A protein surface that mixes basic side chains with exposed hydrophobic ones poses two problems for a binder. The charges need polar partners to replace the water they lose, while the nonpolar groups need a close steric fit. The site considered here, on the RQC P-site tRNA stabilizing factor, is of this kind, and the binder is a nanobody. All structures and effects described are computational predictions, and none has been confirmed by experiment.

The target sequence is: MRLDKYLKVSRLIKRRTVANEACDAGRVMINGRPAKASADIKPGDSITISFGNREVKVEVLSVQETVRKEEAKEMFRYL

The starting nanobody is: QVQLQESGGGLVQAGGSLRLTCALSERLSIGTSYGWFRQPPGKEREFVASLFWRIGLIHYTDSVKGRFTISRDNAENTLYLQMNSLKTEDTAVYYCAAGTSVEATEAEDFDYWGQGTQVTVSS

A model of the two together, with the target as the first chain:
Amino acid sequence: MRLDKYLKVSRLIKRRTVANEACDAGRVMINGRPAKASADIKPGDSITISFGNREVKVEVLSVQETVRKEEAKEMFRYL
Amino acid sequence: QVQLQESGGGLVQAGGSLRLTCALSERLSIGTSYGWFRQPPGKEREFVASLFWRIGLIHYTDSVKGRFTISRDNAENTLYLQMNSLKTEDTAVYYCAAGTSVEATEAEDFDYWGQGTQVTVSS
């Protein structure tokens, strides 16, 4: 699944345009490496999202194209 | 479902202060974003402030920076908006909100909303 779509579906970054902008700005890493919005995400990957000197880190648990709001929380866990 | 209830609104003179409180009916995860929005008379609801709890990420709209402070008390399960140096332009119905998005600065980023509390700033 594309990184930007994963961020939207998991609701980590609910607006896809914001997710794309974060990737284009180099603020998103997969497994410690900067990633483009088009990068492929799979279970077991770690995602780091930077916000200045702060960051959010998650482990990908599942990838699904469409999930209910209540199920989106189960797609990842915070690290 | 979690319910949010604002309080602390009222009438205040320009230059004064108010503290808004948002009571949550249940405890939400640390991966929650909290927000304050306001709707001035005859205008659309607009973003005021947000806090993503897990990492303490805070955003303010430019017109309130340095005057307003968003905070949360985990023990009391409440969200606050401290409003200092109030201006007549701050007159609005204020709403608290909660959601799960990290970059939460638009109404669509929030899933749960309070009923609103009126703040009126007189000159």
């Amino acid at each position: 699944m594309r990184l930007d779509k994963y961020l939207k579906v998991s609701r980590l970054i609910k607006r896809r345009t914001v997710a794309n902008e974060a990737c284009d700005a180099g603020r998103v890493m997969i497994n410690g490496r900067p990633a483009k919005a088009s990068a492929d995400i799979k279970p077991g990957d770690s995602i780091t999202i930077s916000f200045g000197n702060r960051e959010v880190k998650v482990e990908v648990l599942s990838v699904q194209e469409t999930v209910r709001k209540e199920e989106a929380k189960e797609m990842f866990r915070y690290l | 479902q979690v319910q949010l209830q604002e309080s602390g609104g009222g009438l205040v003179q320009a230059g004064g202060s108010l503290r808004l409180t948002c009571a949550l009916s249940e405890r939400l995860s640390i991966g929650t974003s909290y927000g304050w929005f306001r709707q001035p008379p005859g205008k659309e609801r607009e973003f005021v402030a947000s806090l993503f709890w897990r990492i303490g990420l805070i955003h303010y709209t430019d017109s309130v920076k340095g005057r307003f402070t968003i905070s949360r008390d985990n023990a009391e399960n409440t969200l606050y908006l401290q409003m200092n140096s109030l201006k007549t332009e701050d007159t609005a119905v204020y709403y608290c909100a909660a959601g799960t998005s990290v970059e939460a600065t638009e109404a669509e980023d929030f899933d749960y909303w309070g009923q609103g509390t009126q703040v009126t700033v007189s000159s």

Residues are numbered sequentially along each chain, without an antibody numbering scheme. Initially, the nanobody's CDR2 loop lies against the target's strand residues Phe51, Arg54, Glu55, Val56 and Tyr78. CDR3 follows a basic target loop from Arg11 to Arg15 and also reaches Val18, Arg27, Phe51 and Lys69. Each design is compared with the parent sequence, meaning the best so far. Substitutions are always in the nanobody.

The first design combines Val102Leu and Asp109Tyr in CDR3 and is predicted to destabilize the complex severely. In the parent, Val102 makes a backbone hydrogen bond with target Leu12 and packs against target Phe51 and Val56, while Asp109 forms a salt bridge with target Arg15. The variant has no reliable pose, and either the added bulk or the lost charge could be responsible.

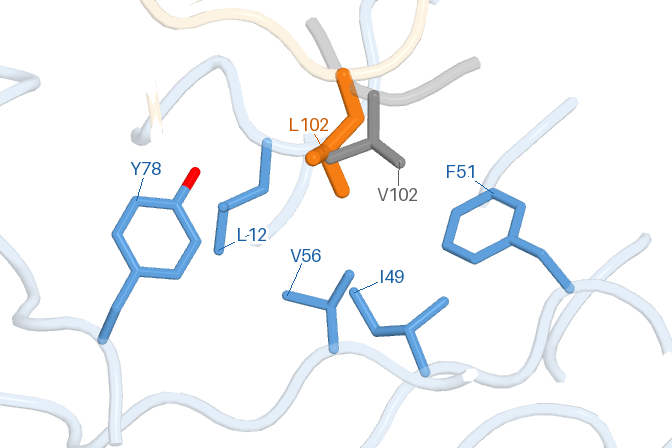
Val102Leu with target Leu12, Ile49, Phe51, Val56 and Tyr78; in all close-ups the old side chain is gray, the new one orange and the target blue. Throughout, dashed lines are the polar contacts of just the one model drawn; the description keeps to bonds found in a majority of the models.

Asp109Ala alone is expected to give a weaker binder. Alanine gives up the salt bridge to target Arg15 and only grazes target Lys14. The binder's Glu106 takes over pairing with Arg15, but its Thr105 and Glu108 lose their contacts with that arginine. Asp109 therefore seems to help organize the loop around it.

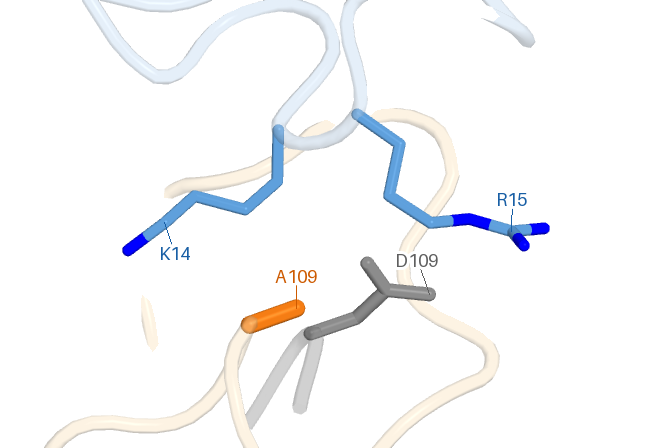
Asp109Ala with target Lys14 and Arg15.

Gly31Gln, in CDR1, underperforms badly in silico. Glycine hardly reaches target Tyr78, whereas glutamine packs against it, and the binder's Val102 loses contact with target Val56. These small changes do not explain so large a penalty.

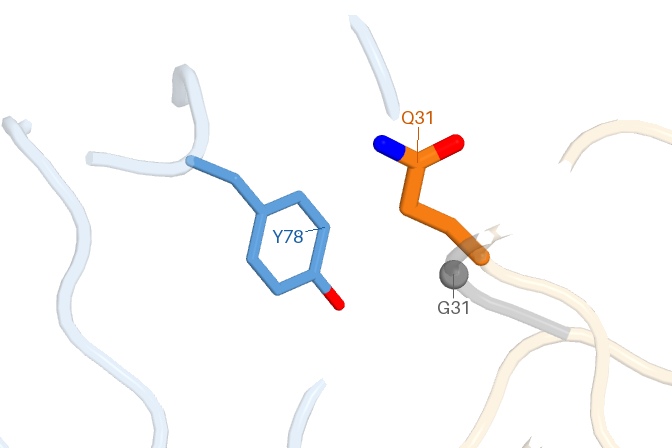
Gly31Gln with target Tyr78.

Pairing Phe52Tyr with Arg54Thr in CDR2 is expected to weaken binding greatly, and no dependable pose emerges. Both original residues rest on target Tyr78; Phe52 also touches target Val56, and the binder's Arg54 hydrogen-bonds to the backbone of target Leu79. Tyrosine may bury an unpaired hydroxyl and threonine may fall short of Leu79, but the effects cannot be separated.

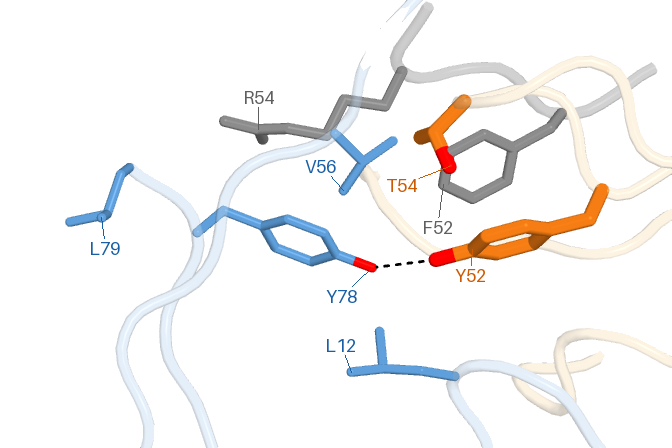
Phe52Tyr and Arg54Thr with target Leu12, Val56, Tyr78 and Leu79.

Asp111Gly, in CDR3, is predicted to be strongly destabilizing. The aspartate forms a salt bridge with target Lys14 and packs against target Lys69. Glycine offers neither contact and may also loosen the loop, and the variant cannot be placed with confidence.

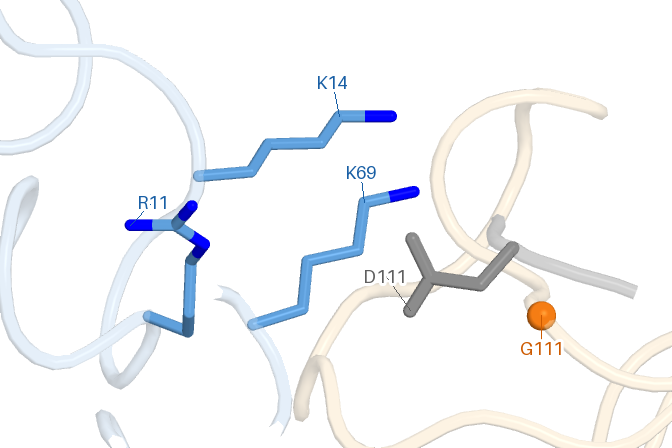
Asp111Gly with target Arg11, Lys14 and Lys69.

Glu103Tyr, also in CDR3, outperforms the parent in silico and is carried forward. Glutamate forms a salt bridge with target Arg27 while lying against the nonpolar target residues Val18 and Phe51. Tyrosine loses the bridge and keeps the packing. An aromatic ring plausibly suits these neighbors better than a carboxylate, which is costly to desolvate.

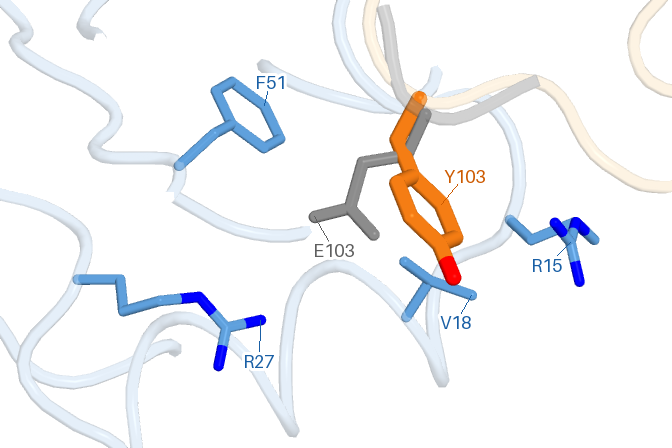
Glu103Tyr with target Arg15, Val18, Arg27 and Phe51.

With Ile55His in CDR2, the nanobody is expected to be a much weaker binder. Isoleucine packs on target Glu55 and Val56 and makes a backbone hydrogen bond to target Arg54. Histidine yields no trustworthy pose, perhaps because a flat, polar ring fits poorly where a branched hydrocarbon meets the strand.

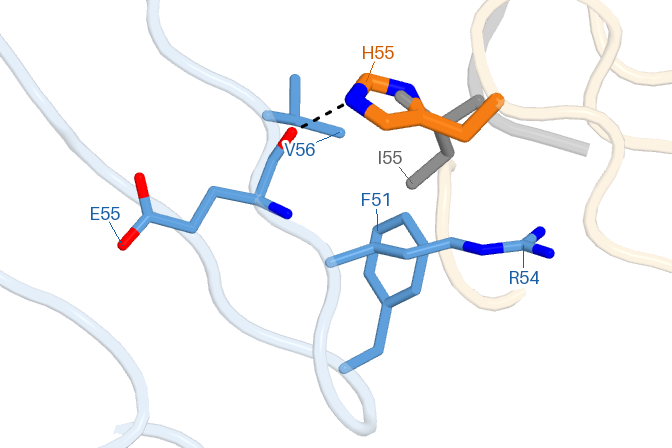
Ile55His with target Phe51, Arg54, Glu55 and Val56.

Tyr103Leu is predicted to destabilize the complex. Leucine retains the contacts with target Val18 and Phe51 and adds target Ile13, although the binder's Val102 slips off target Val56. Hydrophobicity alone thus appears insufficient at position 103, where the size, shape or hydroxyl of tyrosine may matter.

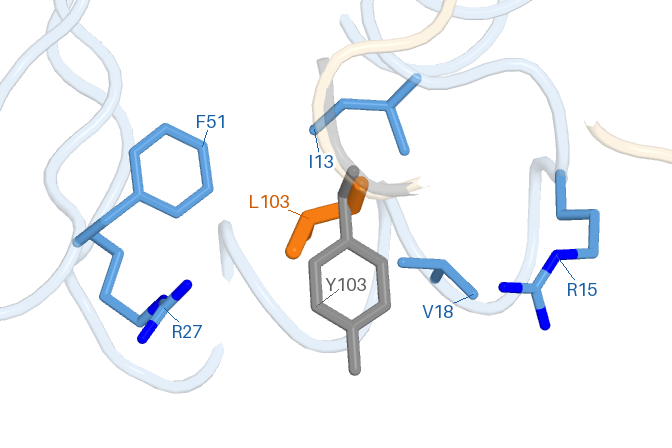
Tyr103Leu with target Ile13, Arg15, Val18, Arg27 and Phe51.

Asp111Ser underperforms in silico. In the current parent, the aspartate forms a salt bridge with target Arg11. Serine instead packs on target Lys69, and the binder's Glu108 loses a backbone hydrogen bond to target Lys14. Like glycine, serine may be too small to serve in this basic region.

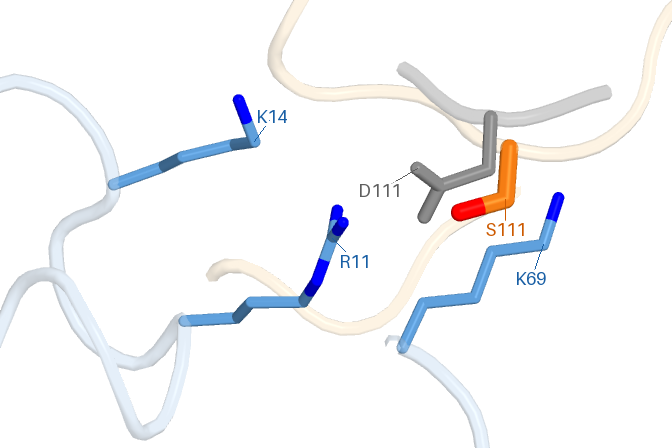
Asp111Ser with target Arg11, Lys14 and Lys69.

Gly31Asn is expected to give a stronger binder and becomes the parent sequence. Asparagine packs on target Tyr78, which glycine scarcely touches. Glutamine makes the same contact yet fares poorly, so the contact alone is no explanation. The shorter amide may fit better, although the two are tested in different parents.

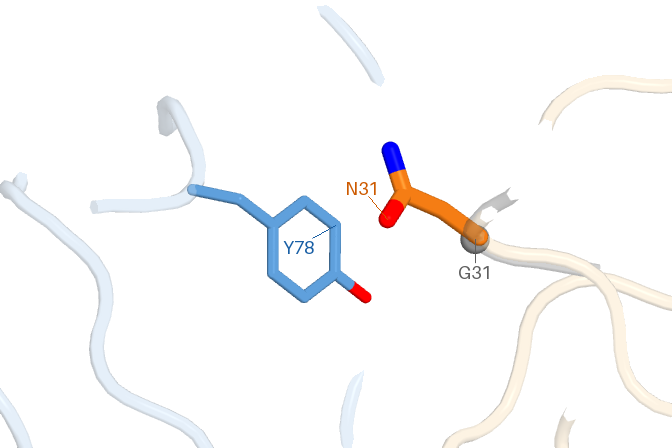
Gly31Asn with target Tyr78.

Together, Leu57Asp in CDR2 and Asp111Asn in CDR3 are predicted to stabilize the complex, and both are retained. Asp57 lies against target Phe51, as leucine does. Asn111 surrenders the aspartate's salt bridges with target Arg11 and Lys14 and only brushes Arg11 and Lys69. Elsewhere, the binder's Phe52 and Ile55 gain packing on target Phe51, and Val102 shifts from target Val56 to Ile49, while Ile55 leaves target Glu55 and Glu108 loses its backbone bond to Lys14. Closer packing around Phe51 may outweigh the losses. Neither substitution can be credited alone, but a charge at position 111 is evidently dispensable in this setting.

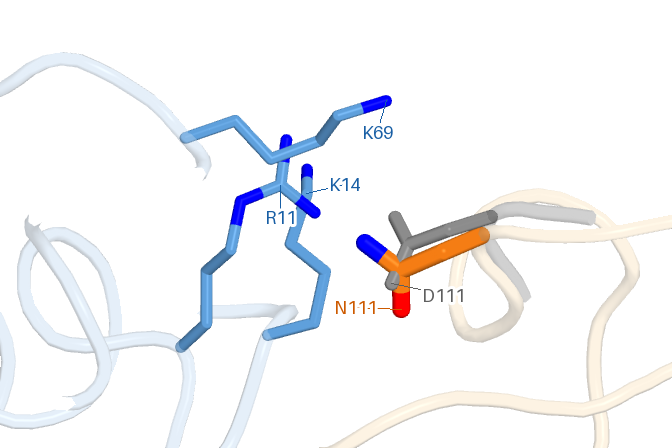
Asp111Asn with target Arg11, Lys14 and Lys69.

A design carrying Phe52Ile in CDR2 and Ser101Ala in CDR3 underperforms by a wide margin in silico and has no reliable pose. The parent's Phe52 spans target Phe51, Val56 and Tyr78, and its Ser101 hydrogen-bonds to the backbone of target Arg11. An aromatic ring and a hydroxyl are thus removed at once.

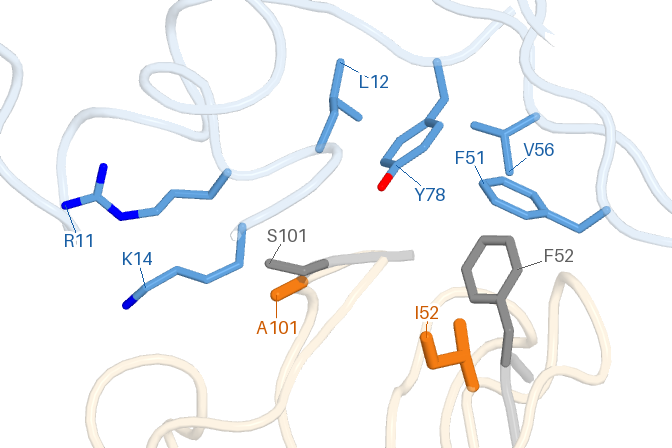
Ser101Ala and Phe52Ile with target Arg11, Leu12, Lys14, Phe51, Val56 and Tyr78.

On its own, Ser101Ala is expected to weaken binding. Alanine cannot make the hydrogen bond and sits only loosely against target Arg11, Leu12 and Lys14; a backbone bond regained between the binder's Glu108 and Lys14 does not compensate. The penalty is smaller than for the pair, which suggests that Phe52Ile adds damage of its own.

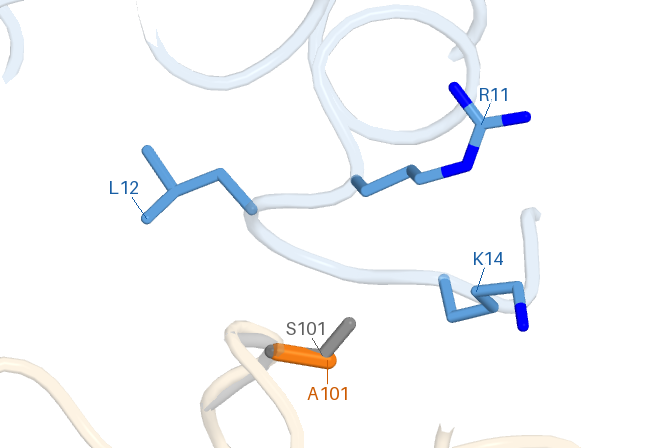
Ser101Ala with target Arg11, Leu12 and Lys14.

The reversion Tyr103Glu is predicted to destabilize the complex sharply. In this parent, tyrosine packs on target Ile13, Val18, Ala22, Ile49 and Phe51, and hydrogen-bonds to target Arg27 and the backbone of target Ser50. Glutamate gives no credible pose. The site appears to reward a ring with a polar tip, which would also account for the shortfall of leucine.

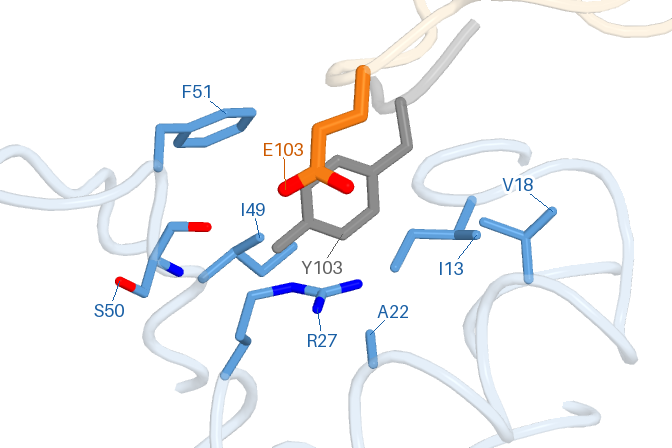
Tyr103Glu, laid onto the earlier design's pose, with target Ile13, Val18, Ala22, Arg27, Ile49, Ser50 and Phe51.

Gly56Met, in CDR2, leaves predicted stability essentially unchanged and is not adopted. Glycine is at the margin of target Arg54, and methionine makes a backbone hydrogen bond to it. The new side chain finds no packing partner, so it probably contributes little.

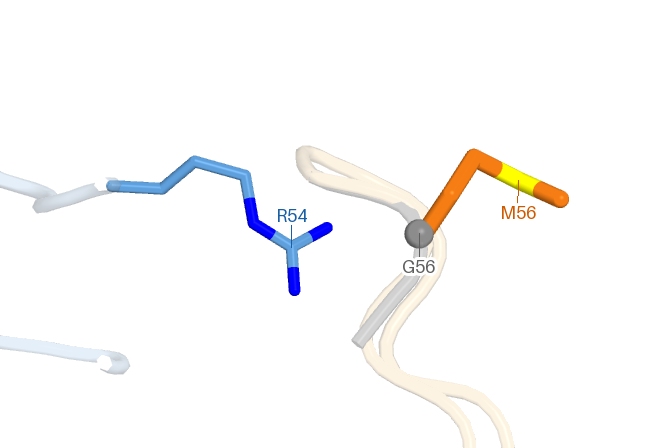
Gly56Met with target Arg54.

Arg54Val combined with Ser101Asp is expected to yield a far weaker binder, without a dependable pose. Valine is probably too short to replace the arginine against target Tyr78 and the Leu79 backbone. Aspartate, unlike serine, cannot ordinarily donate a hydrogen bond to the backbone of target Arg11. Either loss could dominate.

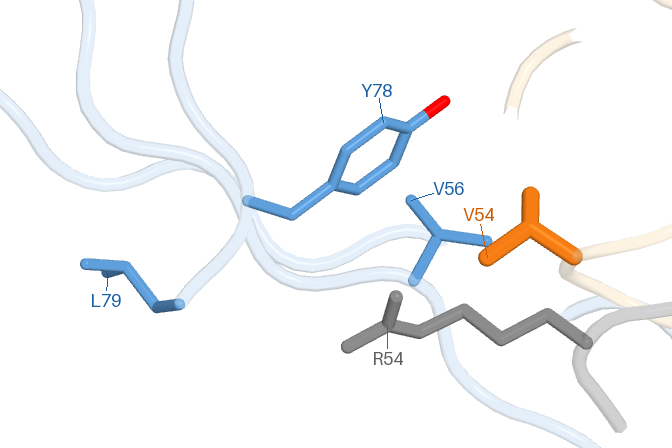
Arg54Val with target Val56, Tyr78 and Leu79.

Asp109Tyr by itself underperforms heavily in silico. It replaces the carboxylate paired with target Arg15 by a bulky neutral ring, and the pose becomes unreliable. Since alanine costs less, crowding may compound the loss of charge. This substitution could suffice to explain the first design, leaving the effect of Val102Leu unknown.

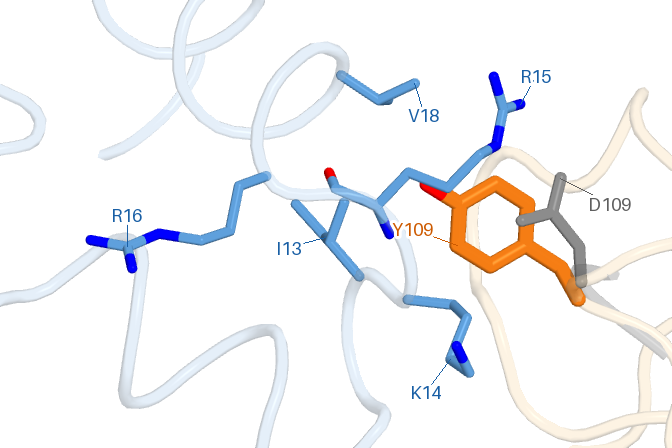
Asp109Tyr, laid onto the earlier design's pose, with target Ile13, Lys14, Arg15, Arg16 and Val18.

Ser101Tyr is predicted to cause a large loss of stability. Tyrosine hydrogen-bonds to target Arg11 and packs on Arg11, Ile13 and Lys14, and the binder's Glu108 gains a salt bridge to target Arg15. However, serine's bond to the backbone is gone, Val102 trades packing on target Leu12 and Ile49 for Ile13, and Phe52 leaves target Phe51. The large ring seems to buy local contacts by displacing its neighbors.

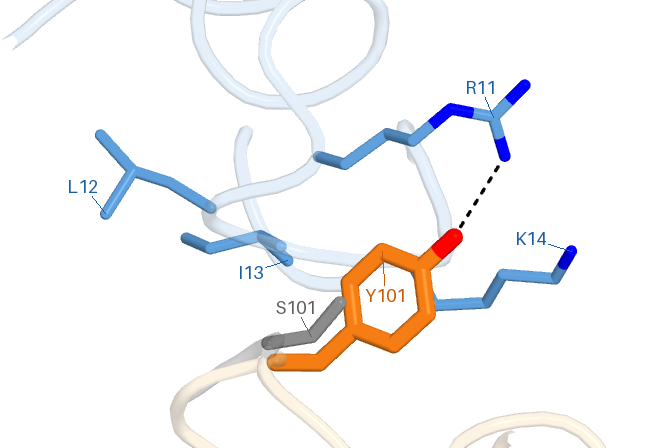
Ser101Tyr with target Arg11, Leu12, Ile13 and Lys14.

The best design overall carries Gly31Asn, Leu57Asp, Glu103Tyr and Asp111Asn. It has a confidently modelled interface and is expected to be a much stronger binder than the starting nanobody.

Its sequence is: QVQLQESGGGLVQAGGSLRLTCALSERLSINTSYGWFRQPPGKEREFVASLFWRIGDIHYTDSVKGRFTISRDNAENTLYLQMNSLKTEDTAVYYCAAGTSVYATEAEDFNYWGQGTQVTVSS

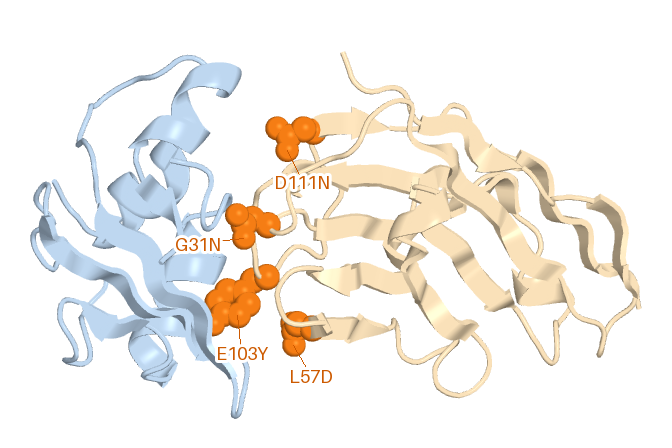
The final complex, with the target pale blue, the binder pale orange and the side chains that differ from the start as orange spheres.

For this target, the predictions favor a binder that surrounds Phe51 with close packing and follows the basic loop with polar partners. Position 103 of the binder is best served by tyrosine, whose ring meets the hydrophobic patch while reaching polar groups at its edge. Phe52, Ile55 and Val102 complete the nonpolar contact, and the binder's Arg54 and Asn31 rest on target Tyr78. Along the loop, the predictions favor a small hydrogen-bond donor at 101 and a carboxylate at 109, supported by Thr105, Glu106 and Glu108 around target Lys14 and Arg15. Asp57 and Asn111 are favored as a pair, and position 56 tolerates methionine without benefit. The evidence for Phe52, Val102 and the binder's Arg54 comes only from their contacts and from paired substitutions. The choices to avoid are glutamate or leucine at 103, alanine or tyrosine at 101 and 109, histidine at 55, glutamine at 31, and glycine or serine at 111.